Biochemist: The target is the divalent-cation tolerance protein CutA from Deefgea: MTTPTEILIVWCNCPDHATATHLASGLVKEKLAACVNVLPAVESIYHWENRLENATEVPLMIKTTRANYCQLENWLQTHHPYTIAEIIATPVTAGLPAYLNWVRTATAENI

The starting nanobody, numbered sequentially along its chain, is: QVQLQESGGGLVQAGGSLRLSCAASGNTRYLNLMGWYRQAPGKEREFVAAIDYQGDIEYADSVKGRFTISRDNAKNTVYLQMNSLKPEDTAVYYCASILADYWGQGTQVTVSS

A model of the two together, with the target as the first chain:
């Protein structure tokens, strides 16, 4: 039985929708993620090289396992157009057991 | 919005060396996978070398052992050291931010016999 803490939600912002769908498809094809949601665009506000930036970005909400995280992170880093991609993870603390198990089995070939 | 400016092309004799530079300006967030392509007259543009932000490198088979790609992230600049040049290396060389699809205007490299 898969426990909730074995499952991660990984967030990654993309510069546009075309990039977001390309990365989402790649992650699922490589079985690094069970599912990736491509969310509506957001406004990102941050400092970069001492300038206040305002950019439109498209978030990815990625469902994967702790076991896959390092490979997922490396894959994203090599395929993302940003020099420093936003890649952060949060543990799932509770979830429907059948869904959590599905995430594990959908990504099991990389373990 | 990234601008890529190549420099260092020119005329060189076979067996000689050239060093190409590619200076990037604008939104430097888009400089992960950087690389060089080349296009000879009447031929398709072909891959030469690439280097990502982490320093992982790939070369086309035709240039392995002769060309070295490097980058200076503090200067947002990518280099192509071309040694043991051959007439078949004659081409316009383009710098690219490959994953973001930004391209320079190209610099001519001509290798004489």

Structural biologist: All the structures and binding outcomes here are computed rather than measured.

Biochemist: With phenylalanine in place of the binder's Leu31, in CDR1, does the variant retain less affinity than the starting design?

Structural biologist: No, predicted affinity is about the same. Either side chain only grazes the target's Pro81 and Thr83, so the ring seems to add little, although neighbouring contacts shuffle. The starting design remains our template.

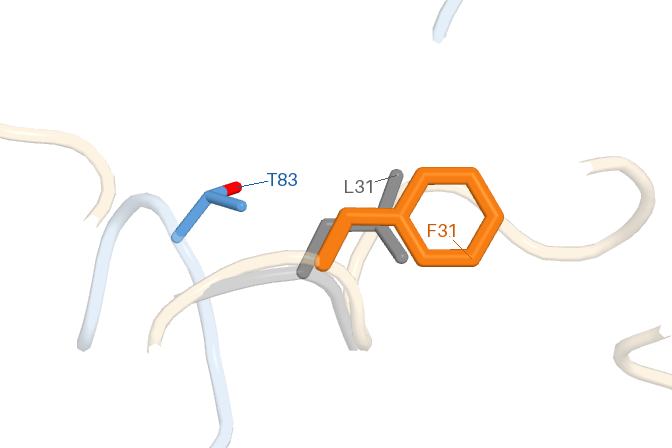
Phenylalanine in place of Leu31 near the target's Thr83, with the old side chain gray, the new one orange and the target blue. Dashes in these pictures mark polar contacts in a single prediction; the text counts only contacts that most of the models share.

Biochemist: Tell me if isoleucine in place of Arg29, also in CDR1, compromises binding.

Structural biologist: Yes, predicted binding is compromised. Arginine forms a salt bridge with the target's Glu57, hydrogen-bonds to Tyr46, lies against Tyr46, Trp48 and Tyr82, and makes a backbone-to-backbone hydrogen bond with Thr83. Isoleucine has neither its reach nor its charge, and the variant finds no reliable pose.

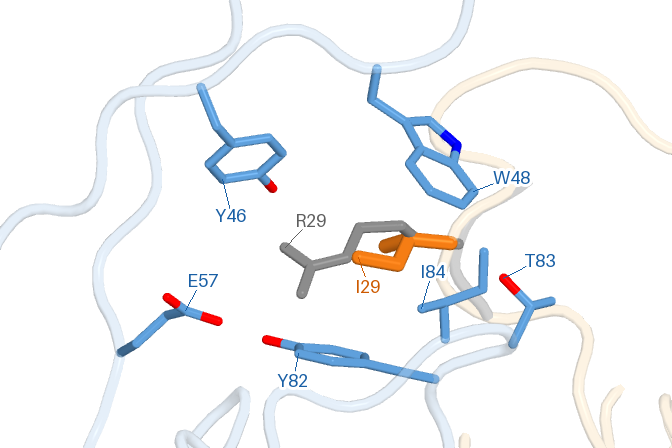
Isoleucine in place of Arg29, with the target's Tyr46, Trp48, Glu57 and Tyr82.

Biochemist: Does serine in place of Arg29 make a stronger binder than the template, or a weaker one?

Structural biologist: A weaker one, as modelled, again with an uncertain placement. Serine is polar, but probably too short to cover the target's aromatic rings, and it has no charge to offer Glu57.

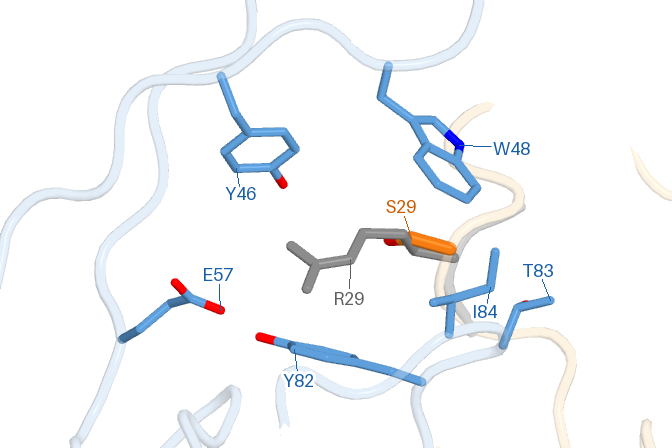
Serine in place of Arg29, with the target's Tyr46, Trp48, Glu57 and Tyr82.

Biochemist: Is serine in place of the neighbouring Thr28 bad news for binding?

Structural biologist: No, the prediction is good news. Both residues carry a hydroxyl and hydrogen-bond to the target's Trp48 and Glu49. Serine only drops a methyl group, and the contacts don't explain the gain. This variant becomes the template.

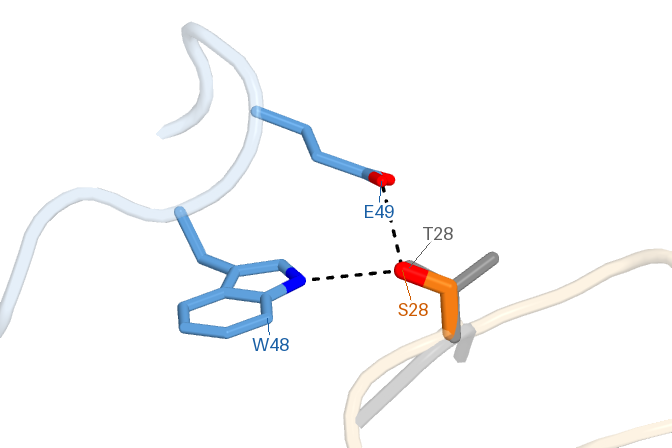
Serine in place of Thr28, beside the target's Trp48 and Glu49.

Biochemist: Does leucine in place of Arg29 compromise binding relative to that template?

Structural biologist: Yes, severely, by the prediction, and no convincing complex emerges. Leucine could in principle rest against aromatic rings, but it cannot supply arginine's side-chain bonds to the target's Tyr46 and Glu57. A hydrophobic surface alone appears insufficient.

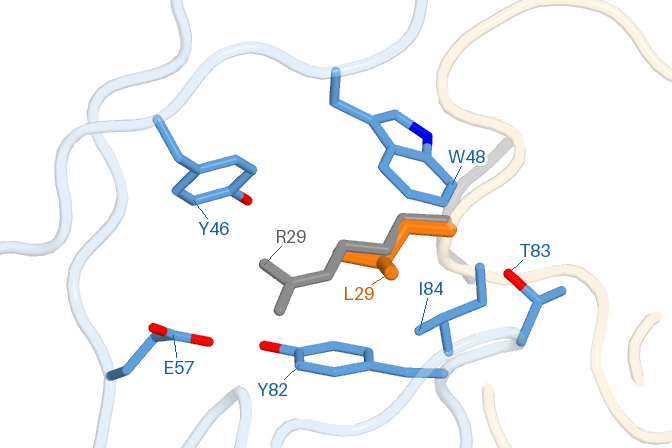
Leucine in place of Arg29, with the target's Tyr46, Trp48, Glu57 and Tyr82.

Biochemist: Would tyrosine in place of Leu99, in CDR3, be a step backward?

Structural biologist: Yes, computed binding worsens. Tyrosine sits against the target's His79 and Pro81 just as leucine does, so no missing contact accounts for it. A flat, rigid ring may simply fit less well.

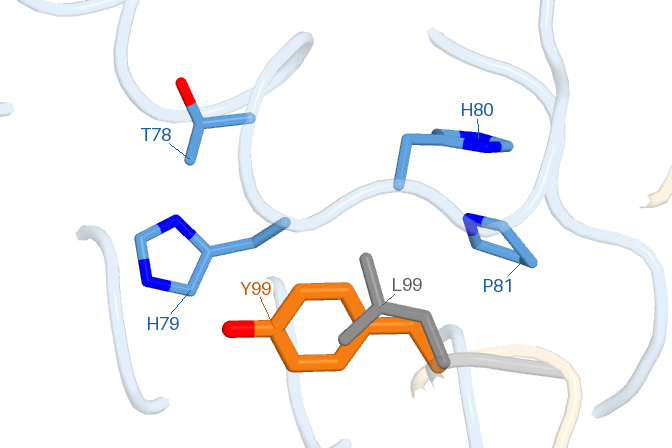
Tyrosine in place of Leu99, beside the target's His79 and Pro81.

Biochemist: With valine in place of Tyr30, in CDR1, does the variant retain less affinity?

Structural biologist: No, it is predicted to hold more. Tyrosine rests on the target's Pro15 and Tyr82, while valine keeps only Tyr82. However, the binder's Asn32 gains a backbone-to-backbone hydrogen bond with the target's Pro81, so the smaller side chain may let the loop settle more snugly. Val30 joins Ser28 in the template.

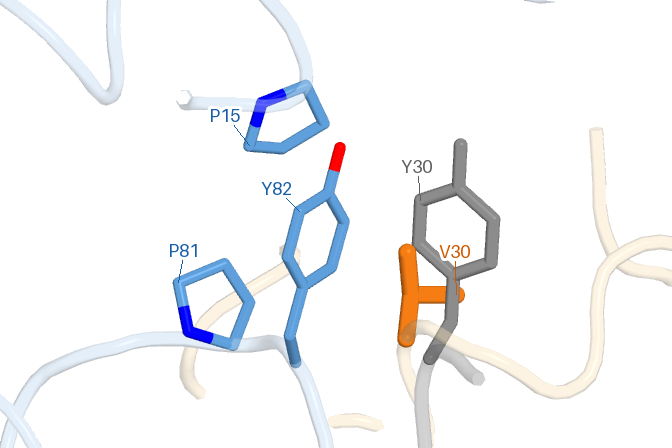
Valine in place of Tyr30, with the target's Pro15, Pro81 and Tyr82.

Biochemist: Tell me if tryptophan in place of Ala100, in CDR3, compromises binding.

Structural biologist: Yes, the expected loss is large. Alanine just brushes the target's Pro81, and with tryptophan there is no trustworthy pose. That light contact may mark a gap too narrow for a bulky double ring.

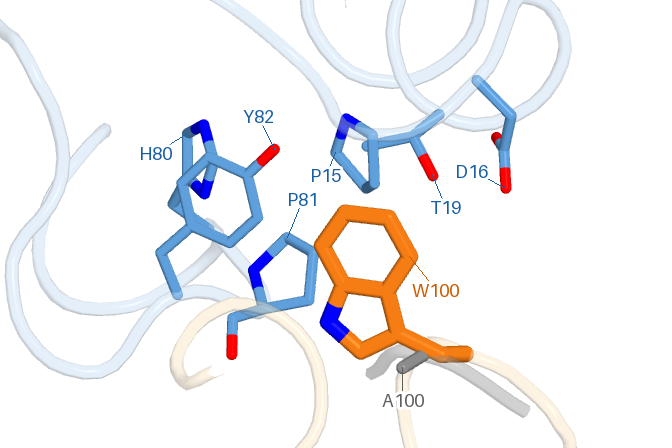
Tryptophan in place of Ala100, laid onto the template's pose, near the target's Pro15, His80, Pro81 and Tyr82.

Biochemist: Take threonine in place of Arg29 together with phenylalanine in place of Val30. Stronger or weaker?

Structural biologist: Much weaker in the prediction, with no dependable placement. Threonine cannot reproduce arginine's salt bridge to the target's Glu57, and phenylalanine restores bulk where valine meets Tyr82. The other Arg29 variants suggest that losing arginine could suffice, but the effects aren't separated here.

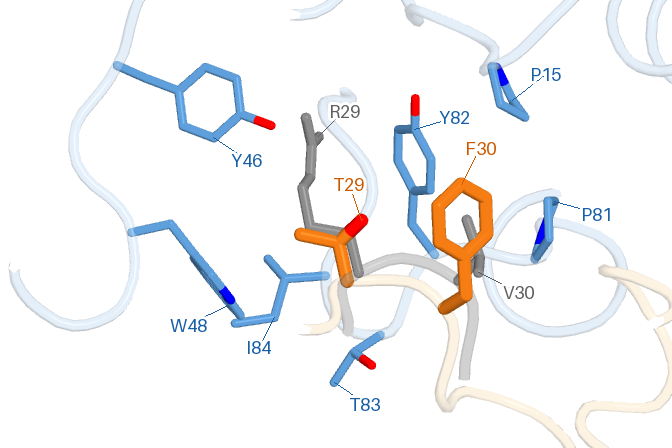
Threonine in place of Arg29 and phenylalanine in place of Val30, with the target's Pro15, Tyr46, Trp48 and Tyr82.

Biochemist: Is isoleucine in place of both Leu31 and Leu99 bad news?

Structural biologist: Yes, for predicted binding it is. Of their former target partners, position 31 stops brushing Pro81 and position 99 loses His79. The binder shifts: its Ser28 lets go of Trp48 and Glu49, and its Asn32 of the Gln77 backbone, while its Asn27 picks up Tyr46, Ala55 and Tyr82. Branching closer to the backbone may disturb the fit, though neither mutation can be singled out.

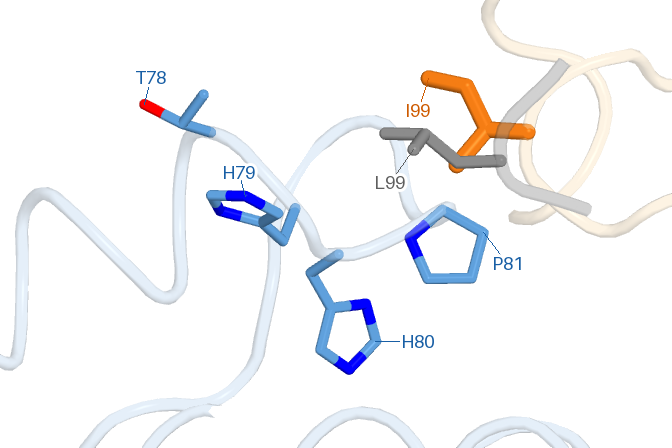
Isoleucine in place of Leu99, beside the target's His79 and Pro81.

Biochemist: Does threonine in place of Leu99, on its own, compromise binding?

Structural biologist: Yes, modelled binding falls. Like isoleucine, threonine keeps the target's Pro81 but loses His79. Since tyrosine touches both and still fares worse, leucine's shape probably matters as well as its reach.

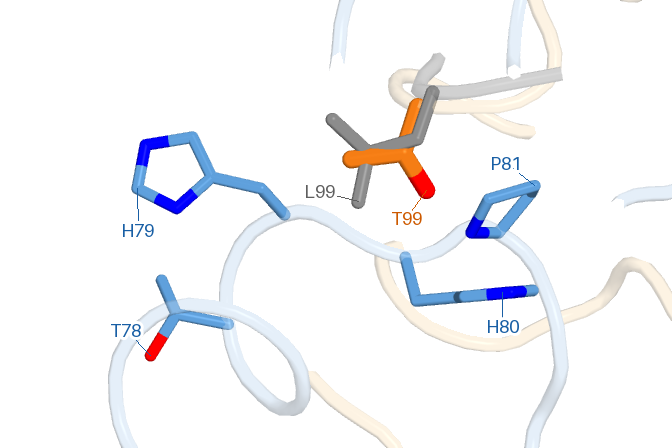
Threonine in place of Leu99, beside the target's His79 and Pro81.

Biochemist: Would alanine in place of Leu31 be a step backward?

Structural biologist: Yes, predicted binding worsens, although alanine skims the target's Pro81 and Thr83 as leucine does. The differences lie nearby: the binder's Ser28 swaps its hydrogen bond from the target's Glu49 to Glu53, and its Asn27 gains contacts with Ala55 and Tyr82. Given that phenylalanine is tolerated, bulk at position 31 may help shape the loop.

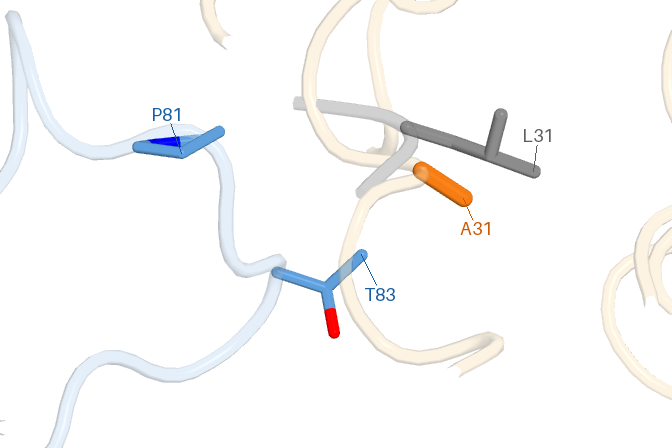
Alanine in place of Leu31, near the target's Pro81 and Thr83.

Biochemist: With tyrosine in place of Asn32, in CDR1, does the variant retain less affinity?

Structural biologist: Yes, far less is predicted, and the pose is unresolved. Asparagine hydrogen-bonds to the target's backbone at Gln77 and His80, pairs its own backbone with that of Pro81, and nestles against Pro81 and Tyr82. A small amide suits such close backbone contact, whereas tyrosine is probably too large.

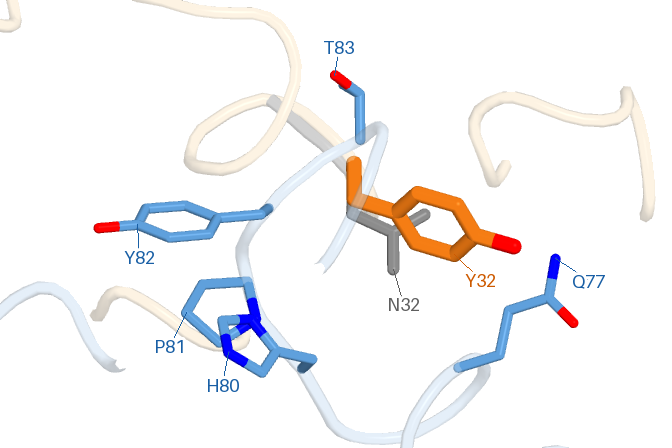
Tyrosine in place of Asn32, laid onto the template's pose, with the target's Gln77, His80, Pro81 and Tyr82.

Biochemist: Tell me if tryptophan in place of Val30, with aspartate in place of Asn32, compromises binding.

Structural biologist: Yes, computed binding drops sharply, with no credible pose. Tryptophan may crowd the target's Tyr82. Aspartate matches asparagine in size, but its charged side chain cannot donate hydrogen bonds to backbone carbonyls around Gln77 and His80. Either mutation could be responsible.

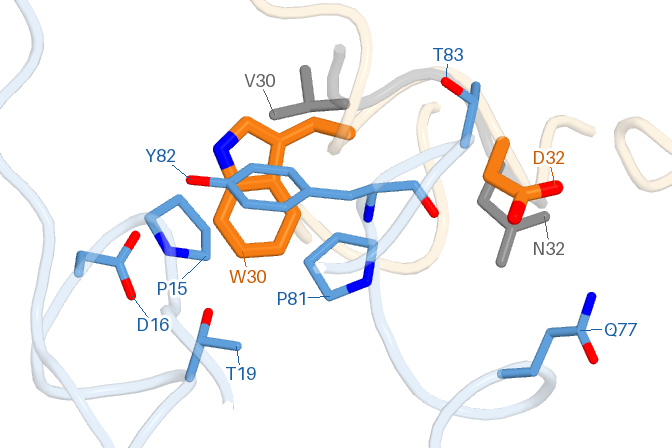
Tryptophan in place of Val30 and aspartate in place of Asn32, laid onto the template's pose, with the target's Pro15, Gln77, Pro81 and Tyr82.

Biochemist: Take threonine in place of Ser28, with asparagine in place of Asp52 in CDR2. Stronger or weaker?

Structural biologist: Stronger, as predicted. The restored threonine keeps the hydrogen bonds to the target's Trp48 and Glu49, and the binder's framework residue Asn76 gains one to Glu49. Position 52 has no steady target contact either way, so removing its negative charge could act indirectly. Serine's earlier advantage makes Asn52 a tempting explanation, but no variant isolates it. Both mutations enter the template.

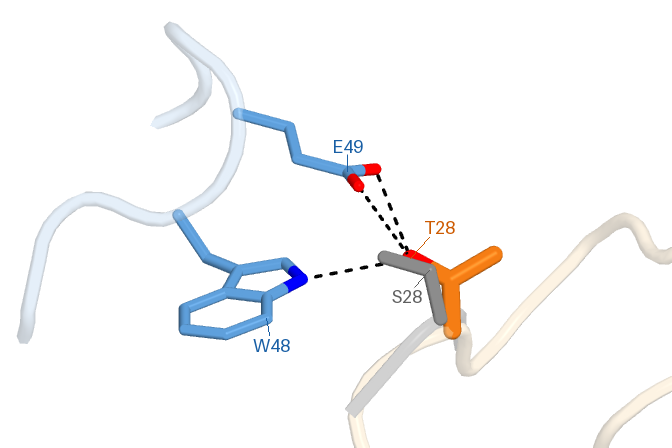
Threonine in place of Ser28, beside the target's Trp48 and Glu49.

Biochemist: Is tyrosine in place of Val30, with alanine in place of Leu31, bad news?

Structural biologist: Yes, very bad news for modelled binding. Tyrosine regains the target's Pro15 alongside Tyr82, alanine still grazes Pro81 and Thr83, and the binder's Asn32 adds contacts with Thr83 and the Tyr82 backbone. Those additions don't explain the loss, but both residues fare worse in earlier single comparisons, so both may contribute.

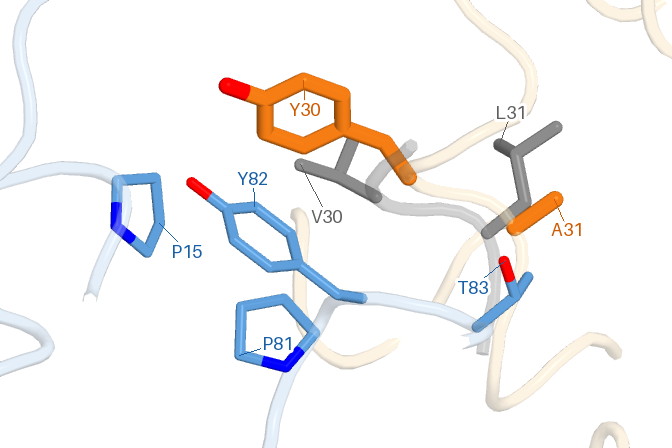
Tyrosine in place of Val30 and alanine in place of Leu31, with the target's Pro15, Pro81, Tyr82 and Thr83.

Biochemist: Does asparagine in place of Arg29 compromise binding relative to the template?

Structural biologist: Yes, the predicted loss is large. In a shifted pose, asparagine still lies against the target's Trp48 and Tyr82 and keeps the backbone bond with Thr83, but it loses Tyr46 and the Glu57 salt bridge. That points to arginine's length and charge as the features that matter.

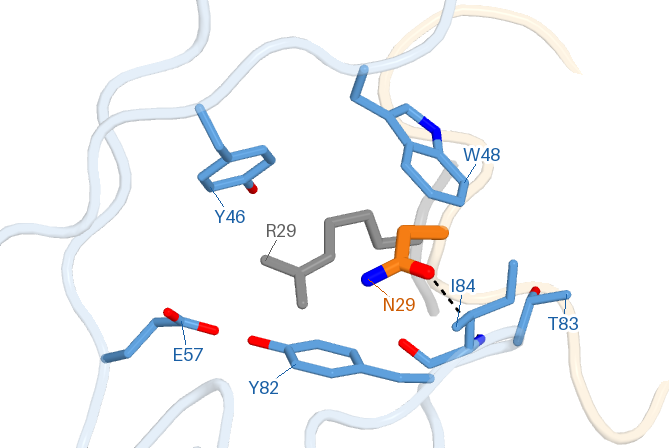
Asparagine in place of Arg29, with the target's Tyr46, Trp48, Glu57, Tyr82 and Thr83.

Biochemist: Which design comes out best overall?

Structural biologist: The one with valine in place of the original Tyr30 and asparagine in place of Asp52, position 28 having returned to threonine. It is predicted to bind far better than the starting design, with moderate confidence in the interface. Its sequence is: QVQLQESGGGLVQAGGSLRLSCAASGNTRVLNLMGWYRQAPGKEREFVAAINYQGDIEYADSVKGRFTISRDNAKNTVYLQMNSLKPEDTAVYYCASILADYWGQGTQVTVSS

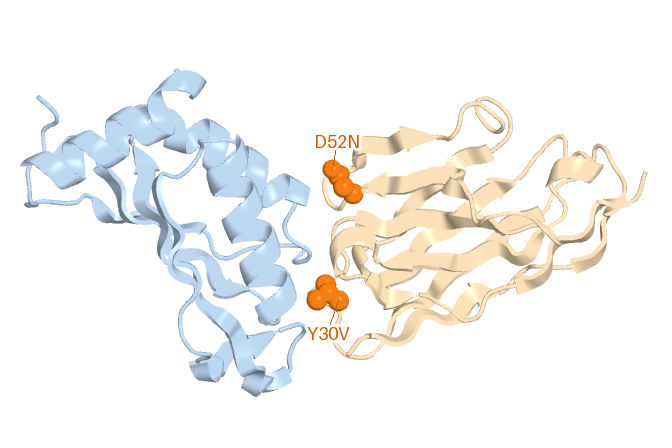
The final complex, with the target pale blue, the binder pale orange and the side chains that differ from the start as orange spheres.

Biochemist: What does this target want from a binder?

Structural biologist: The predictions favor an interface carried mainly by CDR1. Arg29 supplies a long, positive side chain that crosses the target's Tyr46, Trp48 and Tyr82 and pairs with Glu57. Asn32 offers a small, neutral amide to the target's backbone at Gln77 and His80. Position 28 suits a small hydroxyl-bearing residue facing Trp48 and Glu49, and position 30 a compact valine against Tyr82. Position 31 accepts leucine or phenylalanine.

Outside that loop, they favor Leu99 against the target's His79 and Pro81, and a small residue at position 100. The binder's Tyr53 rests on Thr83 and its Asn76 bonds to Glu49, though neither is varied, and Asn52 is favored only as part of a pair.

They disfavor replacing Arg29 or Leu99, shrinking Leu31 to alanine, and putting large rings at positions 30, 32 or 100, even where a bigger side chain touches more of the target.